# Shaping a nanobody against Chlamydiota carbonic anhydrase

A glycine in a loop of this carbonic anhydrase offers a binder nothing but backbone. Beside it lies a helical surface where leucines and a methionine mingle with charged residues.

Target: MTRIFFLLFLAIASLEAAQTPGEGLKRLQKGNKRFVDEALLHPDRTEERRLSLVEAQSPYAVIVTCSDSRVVPEVIFDEGLGDLFVIRVAGNVVGPTERESVEYAVDHLGPVIVVVMGHEKCGAVEAVIEGQIRDIPEIAAFIKPSVKEAKSMKSADLLRLSTELNALKMRALLLKSSIVDKKVRAKSIAVHAAFYNQQTGVVEFLGPVQK

Starting nanobody: QVQLQESGGGLVMTGGSLRLSCAVSGRDIDDLNTAWFRQAPGKEREFVSGMITAINRGYSADSVKDRFTISRDKTKNTVYLQMNSLKPEDTAVYYCAAASWFSIKILSEPDGMDYWGQGTQVTVSS

Folding the sequences together gives this model.
């Protein structure tokens, strides 16, 4: 067999190892490391992969993140077609429609990990800090408690702290879902909060890692 | 059942120091945000210091900034409040409080807390 066939086999075997929450976390972290190191594999992007997904999907991870054009989960985690179930909304908020999208994936598609990911220089969070919220009242309502708490902490980096707290509170909203809670209690999924640092490319996972 | 037990209160002279302890049972402190509140006679319960576990960050109210520091010891499942440069105005009952770290409520507000200790008296004399 050719070297091309051997390399494809190794990539597929590595990606298929995400059957537990811990394996899912490791897979996300390895993909992000390839992104940071400029060593992307570009997995799961072939015509064969695309055609294999016509009848069904089986993403290993659900990513709730910002709509910001600089935040592209499949690029940041070096994943391909069908690997991630992605929900993108300004400020990575978890309103009713975002919650239902996560619940659908968790209940029907078999992911092992859910990540709520904020990012550096988030415009929606910055707008709430500055009171520039006339055009985003629904999004702002979700972000305001985190900004209020961050202000009380007197942080030198209010925007970063607000963004981290927002991701943590949106994670907390997901954990209040009975559908999500049941899967977490069964240890079939873990729900994380994270922060994407645009200067380094690193996704920093917040809080204790569930195993 | 989460239970919080404060200790280390007492009488201390102005300028002195105390360390309050809050032993936590029924839950790992890594699963909780924790805070200290205090209540002087005739006053409302007020925030003193809080710890946001997920980012390992503590902060204190402006009135005690630079004098009081919250910390924790995972091996003893215990939260501490180190109180330095004590003043008569610091005389109060001090309460340990906790909420699940995934709570959407604000740590510095009493109604954001799920669990409360019984309190420990701190009296600062001149």
């Amino acid at each position: 067999m050719t070297r091309i066939f051997f390399l494809l086999f190794l990539a597929i075997a590595s990606l298929e190892a995400a059957q537990t929450p811990g394996e899912g976390l490791k897979r996300l972290q390895k993909g992000n490391k390839r992104f940071v190191d400029e060593a992307l594999l570009h997995p799961d992007r072939t015509e064969e992969r695309r055609l294999s997904l016509v009848e069904a999907q089986s993403p290993y991870a659900v990513i709730v993140t910002c709509s910001d054009s600089r935040v592209v989960p499949e690029v940041i985690f070096d994943e391909g077609l069908g690997d991630l179930f992605v929900i993108r909304v300004a400020g990575n908020v978890v309103g009713p429609t975002e919650r239902e999208s996560v619940e659908y994936a968790v209940d029907h598609l078999g992911p092992v990990i859910v990540v709520v990911m904020g990012h550096e220089k988030c415009g929606a969070v910055e707008a709430v800090i500055e009171g520039q919220i006339r055009d985003i009242p629904e999004i702002a309502a979700f972000i305001k408690p985190s900004v209020k708490e961050a202000k009380s902490m007197k942080s030198a980096d209010l925007l970063r702290l607000s963004t981290e707290l927002n991701a943590l509170k949106m994670r907390a909203l997901l954990l209040k879902s009975s559908i999500v809670d049941k899967k977490v209690r069964a240890k079939s999924i873990a729900v994380h909060a994270a922060f994407y640092n645009q200067q380094t490319g690193v996704v920093e996972f917040l809080g204790p890692v569930q195993k | 059942q989460v239970q919080l037990q404060e200790s280390g209160g007492g009488l201390v002279m102005t300028g002195g120091s105390l360390r309050l302890s809050c032993a936590v049972s029924g839950r790992d402190i890594d699963d909780l945000n924790t805070a200290w509140f205090r209540q002087a006679p005739g006053k409302e319960r007020e925030f003193v210091s809080g710890m946001i576990t997920a980012i390992n960050r503590g902060y204190s109210a402006d009135s005690v900034k630079d004098r009081f520091t919250i910390s924790r010891d995972k091996t003893k499942n215990t939260v501490y409040l180190q109180m330095n440069s004590l003043k008569p105005e610091d005389t109060a009952v001090y309460y340990c409080a906790a909420a699940s770290w995934f709570s959407i409520k604000i740590l510095s507000e009493p109604d954001g807390m799920d669990y409360w200790g019984q309190g420990t008296q701190v009296t600062v004399s001149s």

Every verdict on binding here comes from a prediction, and the structures too are computed rather than measured. Numbering is sequential along each chain, with no antibody scheme.

At the start, the binder's CDR2 loop covers target M153, L165 and L168 and hydrogen-bonds to that glycine, G207. Its CDR3 loop lies along target K148, E149 and the stretch from K169 to L175. Each step makes swaps in the reference, the best binder so far.

## Step 1: F102N

Problem: What happens when F102N trades a CDR3 aromatic ring for a small amide?

Solution: The design ranks better and becomes the reference. F102 rests against target A172 and L175, whereas N102 keeps only L175. The ring appears dispensable, though the contacts do not explain the gain.

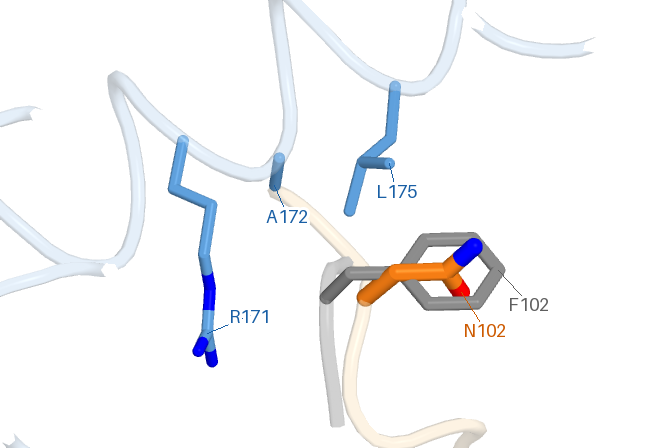
F102N beside target R171, A172 and L175, with the old side chain gray, the new one orange and target residues blue. Each close-up shows one of several predicted models, with close polar atoms joined by dashes; some don't hold up in repeat predictions, and the text doesn't count them.

## Step 2: L107R

Problem: How does a positive charge in CDR3, through L107R, affect the ranking?

Solution: It ranks worse, so L107 stays. The leucine's backbone hydrogen bond to target E149 gives way to packing and a salt bridge with the same residue. Binder K105 loses its backbone bond to target K169, while binder R57 and W101 lose target M153 and L175, respectively. The new charge pair probably cannot repay these losses.

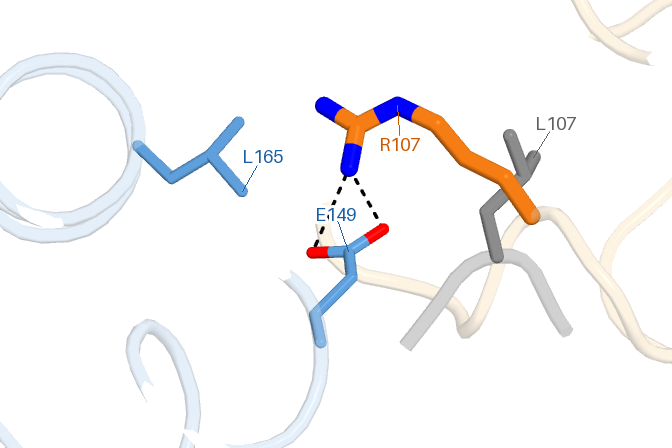
L107R with target E149 and L165.

## Step 3: K105G/L107I

Problem: K105G/L107I removes one CDR3 side chain and moves the branch point of another. What follows?

Solution: Predicted binding is stronger, and both swaps are kept. Before and after, binder positions 105 and 107 make backbone hydrogen bonds to target K169 and E149, respectively. Removing a lysine near target K169 may ease repulsion, but neither swap is tested alone.

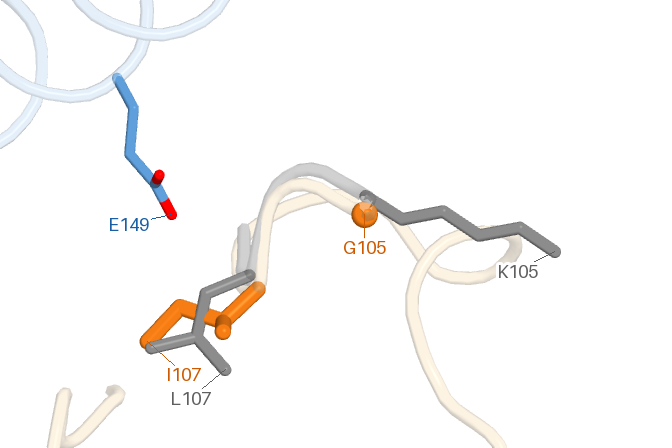
K105G/L107I with target E149.

## Step 4: A54L/I55V

Problem: How does CDR2 respond when A54L/I55V enlarges one side chain and trims its neighbor?

Solution: The pair ranks far worse and is dropped. In the reference, A54 nestles against target L168 and G207, bonding backbone to backbone with the glycine, and I55 meets target E164. The variant cannot be placed reliably. Leucine may be too bulky for that close approach, although I55V could contribute.

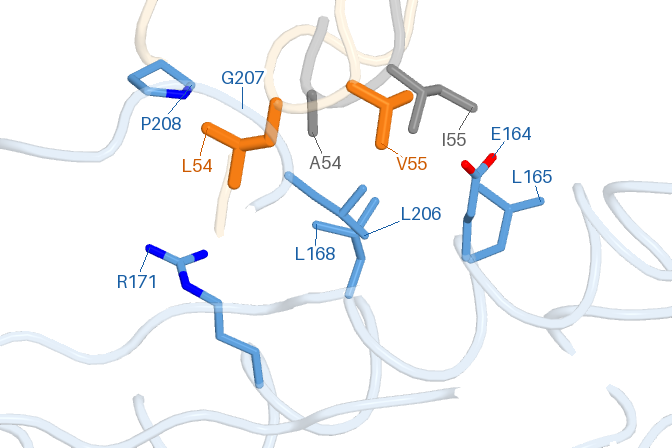
A54L/I55V among target E164, L168, L206 and G207.

## Step 5: I106R/E109Y

Problem: I106R/E109Y adds a positive charge to CDR3 and removes a negative one. Where does predicted affinity go?

Solution: Predicted affinity is far lower, and the reference stands. I106 lies against target K148 and E149, but R106 only grazes E149. E109 forms a salt bridge with target K148, while Y109 finds no lasting partner. Several CDR2 contacts also vanish. Target K148 plausibly prefers a nonpolar neighbor along its stem and an acid at its tip.

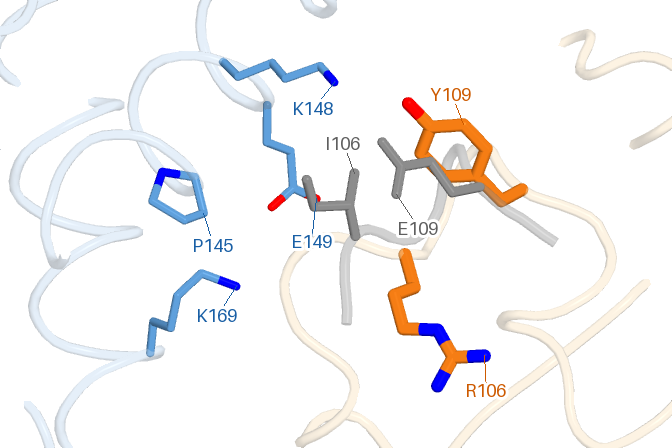
I106R/E109Y near target P145, K148, E149 and K169.

## Step 6: A54V/Y59I

Problem: What comes of placing two branched, nonpolar side chains in CDR2 with A54V/Y59I?

Solution: The variant ranks far worse and is set aside. A54 normally sits against target L168 and G207, and Y59 against target S152 and M153. No dependable pose emerges for their replacements. Crowding at position 54 would fit step 4, but losing the tyrosine ring could matter too.

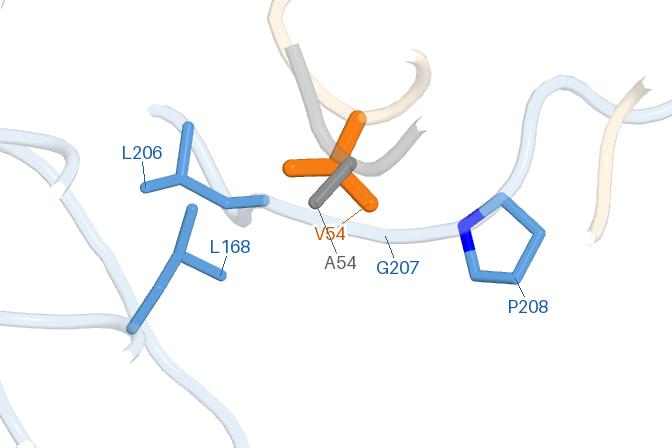
A54V beside target L168, L206, G207 and P208.

## Step 7: T53G/I104N

Problem: T53G/I104N puts glycine in CDR2 and an amide in CDR3. How does it fare?

Solution: Predicted binding is far weaker, so neither swap stays. In the reference, T53 only brushes target G207, while I104 touches target A172, L173 and K176. The variant's placement is uncertain. A polar group on this largely nonpolar patch, a looser CDR2, or both could be responsible.

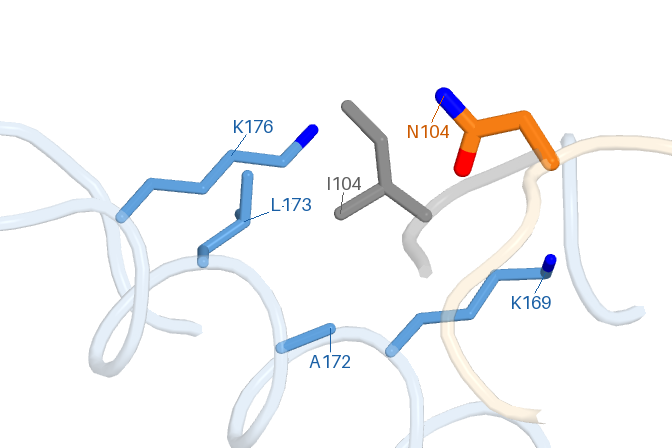
I104N with target K169, A172, L173 and K176.

## Step 8: D30R

Problem: What does reversing a CDR1 charge with D30R do?

Solution: The design is predicted to bind more tightly, and R30 is carried forward. D30 skims target P208, and R30 extends that light touch to V209 and Q210. Binder N56 gains target V209, and binder W101 trades target L175 and Q210 for L168 and G207. The benefit may come from these surrounding shifts.

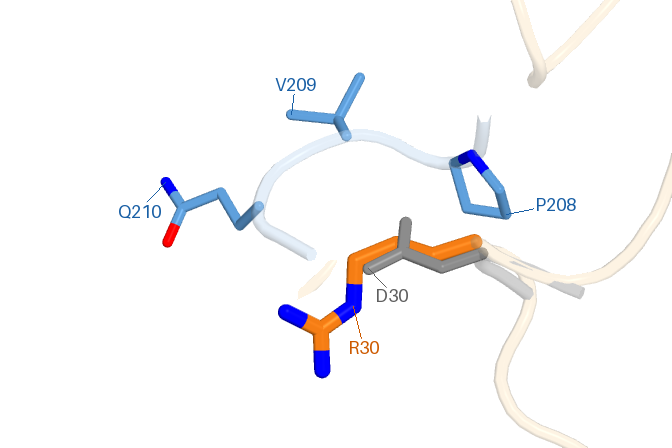
D30R beside target P208, V209 and Q210.

## Step 9: W101P/I104A

Problem: W101P/I104A shrinks two CDR3 side chains. Which way does the ranking move?

Solution: It ranks far worse, leaving the reference unchanged. W101 spans target L168, R171, G207 and P208, whereas P101 hardly reaches R171. I104 covers target K169, A172 and L173, but A104 keeps only L173. Binder A54 and N56 also lose packing on the target's loop. Lost contact may explain the drop, though this step cannot apportion it.

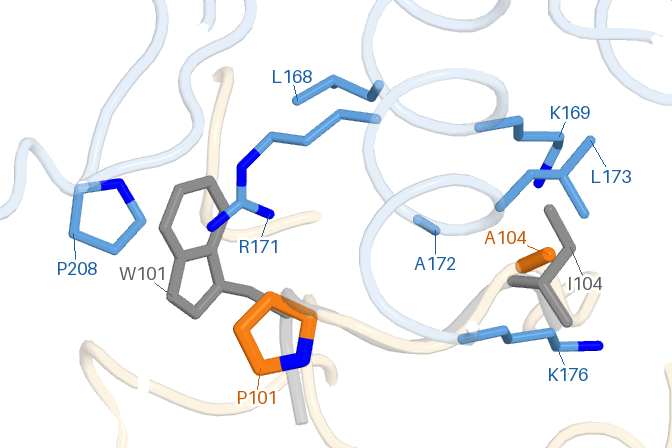
W101P/I104A among target L168, R171, A172, L173 and P208.

## Step 10: Y59R/I104K

Problem: What if Y59R/I104K adds a positive charge to both CDR2 and CDR3?

Solution: Predicted affinity is much lower, and the pair is discarded. In the reference, Y59 leans on target S152 and M153, and I104 on target K169, A172 and L173. The variant has no trustworthy pose. Both patches have target lysines nearby, so repulsion is a possible cause.

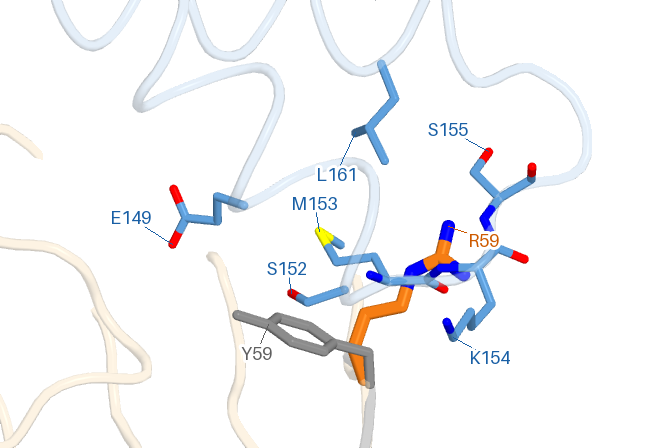
Y59R, laid onto the earlier design's pose, near target S152, M153 and K154.

## Step 11: R30K/A54M

Problem: R30K/A54M keeps a CDR1 charge and lengthens a CDR2 side chain. What is the result?

Solution: This design ranks far worse and is not kept. R30 lightly touches target P208 through Q210, and A54 fits against target L168 and G207, but the variant's contacts cannot be read with confidence. Every larger residue tried at position 54 accompanies a steep drop, which suggests limited room, although each comes with a second swap.

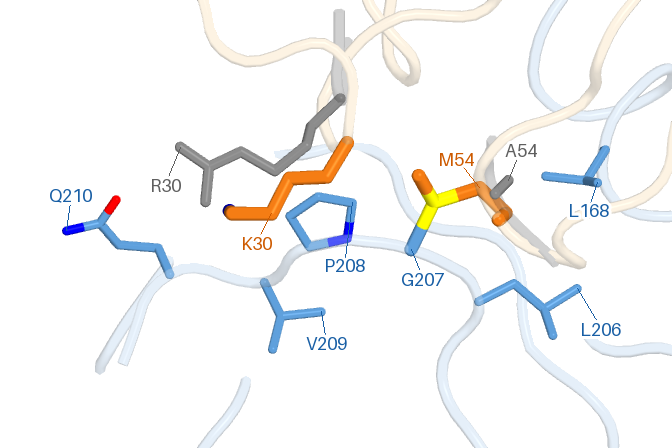
R30K/A54M with target L168, G207, P208, V209 and Q210.

## Step 12: R30D/W101P

Problem: How does R30D/W101P fare, restoring the CDR1 aspartate alongside a CDR3 proline?

Solution: It ranks better and becomes the reference. D30 now settles against target P208, which R30 only skims. P101 gives up the tryptophan's broad packing and just brushes target R171, A172 and L175. Binder N102 gains target K176 and binder I106 gains target K148, though some CDR2 contacts go. Proline may favor a useful loop shape, but step 9 suggests that its value depends on the rest of the binder.

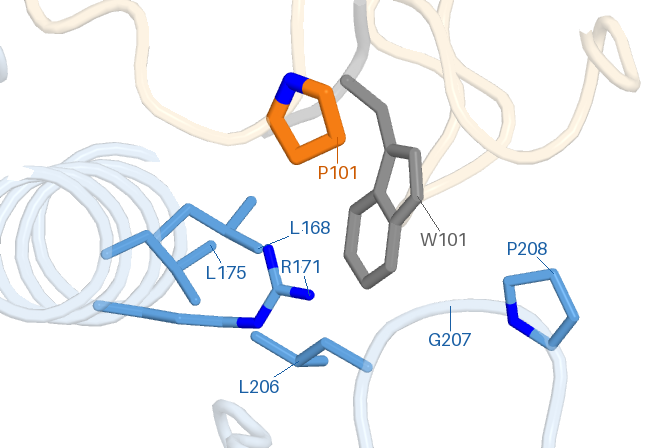
W101P beside target L168, R171, L175 and P208.

## Step 13: I52G/P101I

Problem: I52G/P101I removes an isoleucine from CDR2 and adds one to CDR3. What happens?

Solution: The variant is predicted to bind far more weakly, so the reference holds. I52 ordinarily bridges target E149, M153 and L165, while P101 makes only glancing contact. No convincing pose remains. Either an emptied nonpolar contact or the loss of proline's constraint could account for this.

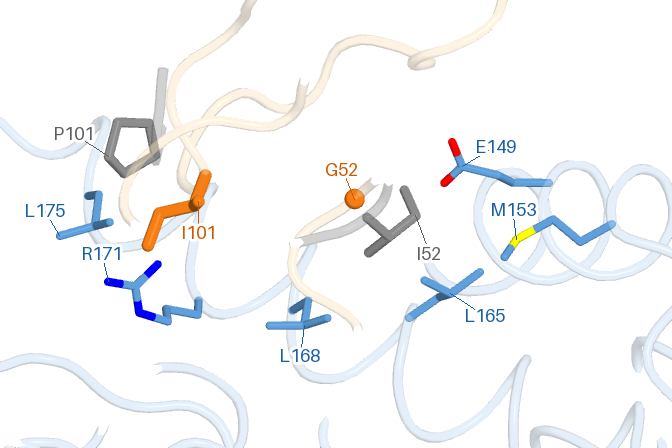
I52G/P101I, laid onto the earlier design's pose, with target E149, M153, L165 and R171.

## Step 14: I104A

Problem: What does the CDR3 swap I104A do alone?

Solution: Predicted binding is about the same, and I104 stays. Alanine keeps target L173 and exchanges A172 and K176 for K169, while binder I106 gains target P145. A large side chain therefore seems unnecessary here. This variant differs from that of step 9 only at position 30, implying that R30 suits the combination of P101 and A104 poorly.

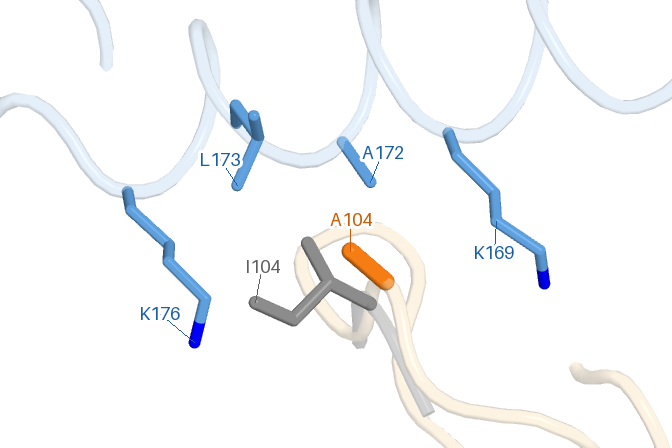
I104A with target K169, A172, L173 and K176.

## Step 15: I104A/M113L

Problem: What changes when I104A/M113L pairs that alanine with a leucine farther along CDR3?

Solution: Predicted affinity is higher, and both swaps are adopted. A104 again meets target K169 and L173, binder I106 reaches target P145, and binder Y59 regains target S152. Comparison with step 14 points to M113L as the difference. Neither residue at 113 touches the target steadily, so the effect is presumably indirect.

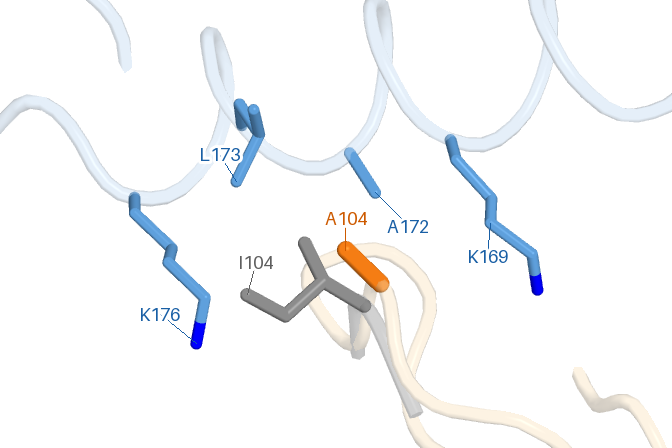
I104A against target K169, A172, L173 and K176.

## Step 16: P101W

Problem: How does this reference respond when P101W returns tryptophan to CDR3?

Solution: It ranks far worse, so proline is retained. W101 presses on target R171 and P208, where P101 makes only faint contacts. New hydrogen bonds appear elsewhere, but binder N102 loses its packing and backbone bond with target K176, and binder A104 loses packing on target K169. In this setting, proline seems to help by positioning its neighbors.

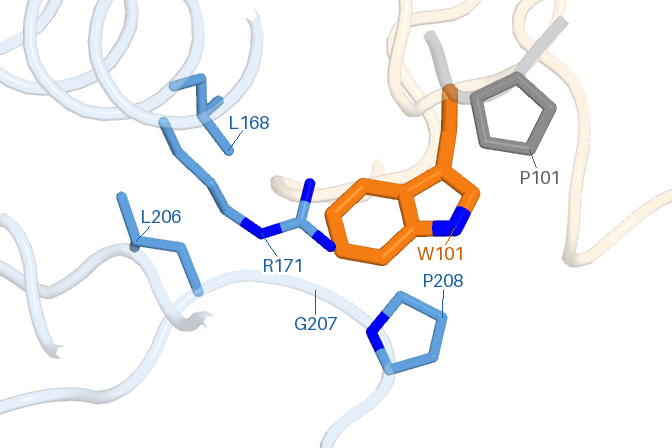
P101W, with the old binder laid onto the new pose, near target L168, R171 and P208.

## Step 17: D31G

Problem: What is the effect of removing a CDR1 acid with D31G?

Solution: The ranking is essentially unchanged, and D31 remains. Neither aspartate nor glycine makes a persistent target contact here, consistent with a position outside the interface.

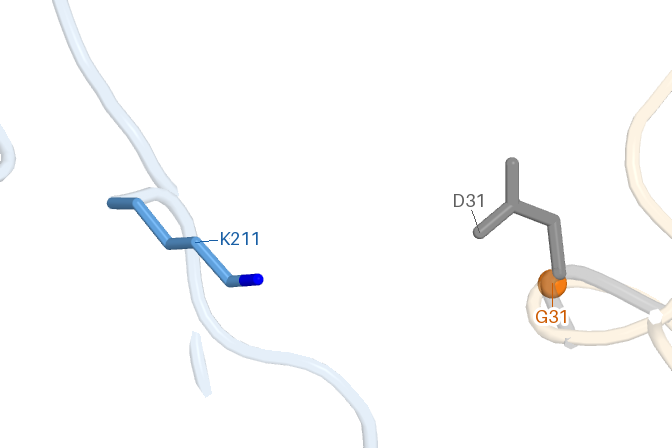
D31G with target K211.

## What this target wants

The best design comes from step 15. It carries W101P/F102N/I104A/K105G/L107I/M113L, ranks far better than the start and has a confidently predicted interface.

Final nanobody: QVQLQESGGGLVMTGGSLRLSCAVSGRDIDDLNTAWFRQAPGKEREFVSGMITAINRGYSADSVKDRFTISRDKTKNTVYLQMNSLKPEDTAVYYCAAASPNSAGIISEPDGLDYWGQGTQVTVSS

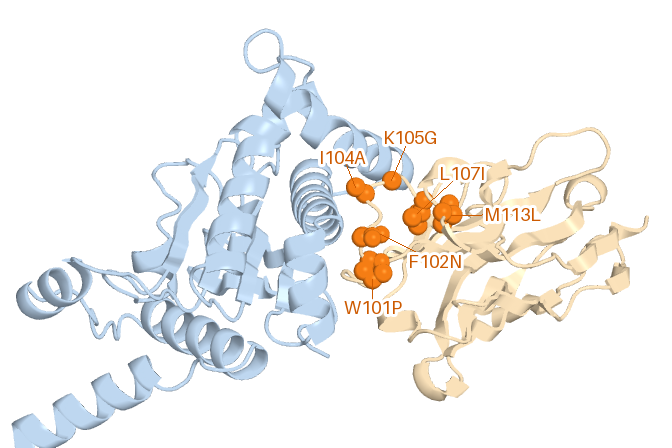
The final complex, with the target pale blue, the binder pale orange and side chains that differ from the start as orange spheres.

In CDR2, the predictions favor a small A54, whose backbone meets target G207. Around it, they favor nonpolar or aromatic packing: I52 on target M153 and L165, I55 on target E164 and L206, and Y59 on target S152 and M153. Binder acids D62 and E109 pair with target K154 and K148, respectively.

In CDR3, backbone placement appears to matter more than bulk. N102, G105 and I107 make backbone hydrogen bonds with target K176, K169 and E149, respectively. Nonpolar A104 meets target K169 and L173, and I106 covers target P145, K148 and E149. The predictions favor proline at 101 when aspartate occupies 30, and leucine at 113 away from the contact surface.

They disfavor arginine at 107, despite its salt bridge. They also disfavor designs that enlarge 54, strip 52, replace Y59, make 104 polar or charged, or replace I106 and E109 together, although these warnings all rest on paired swaps.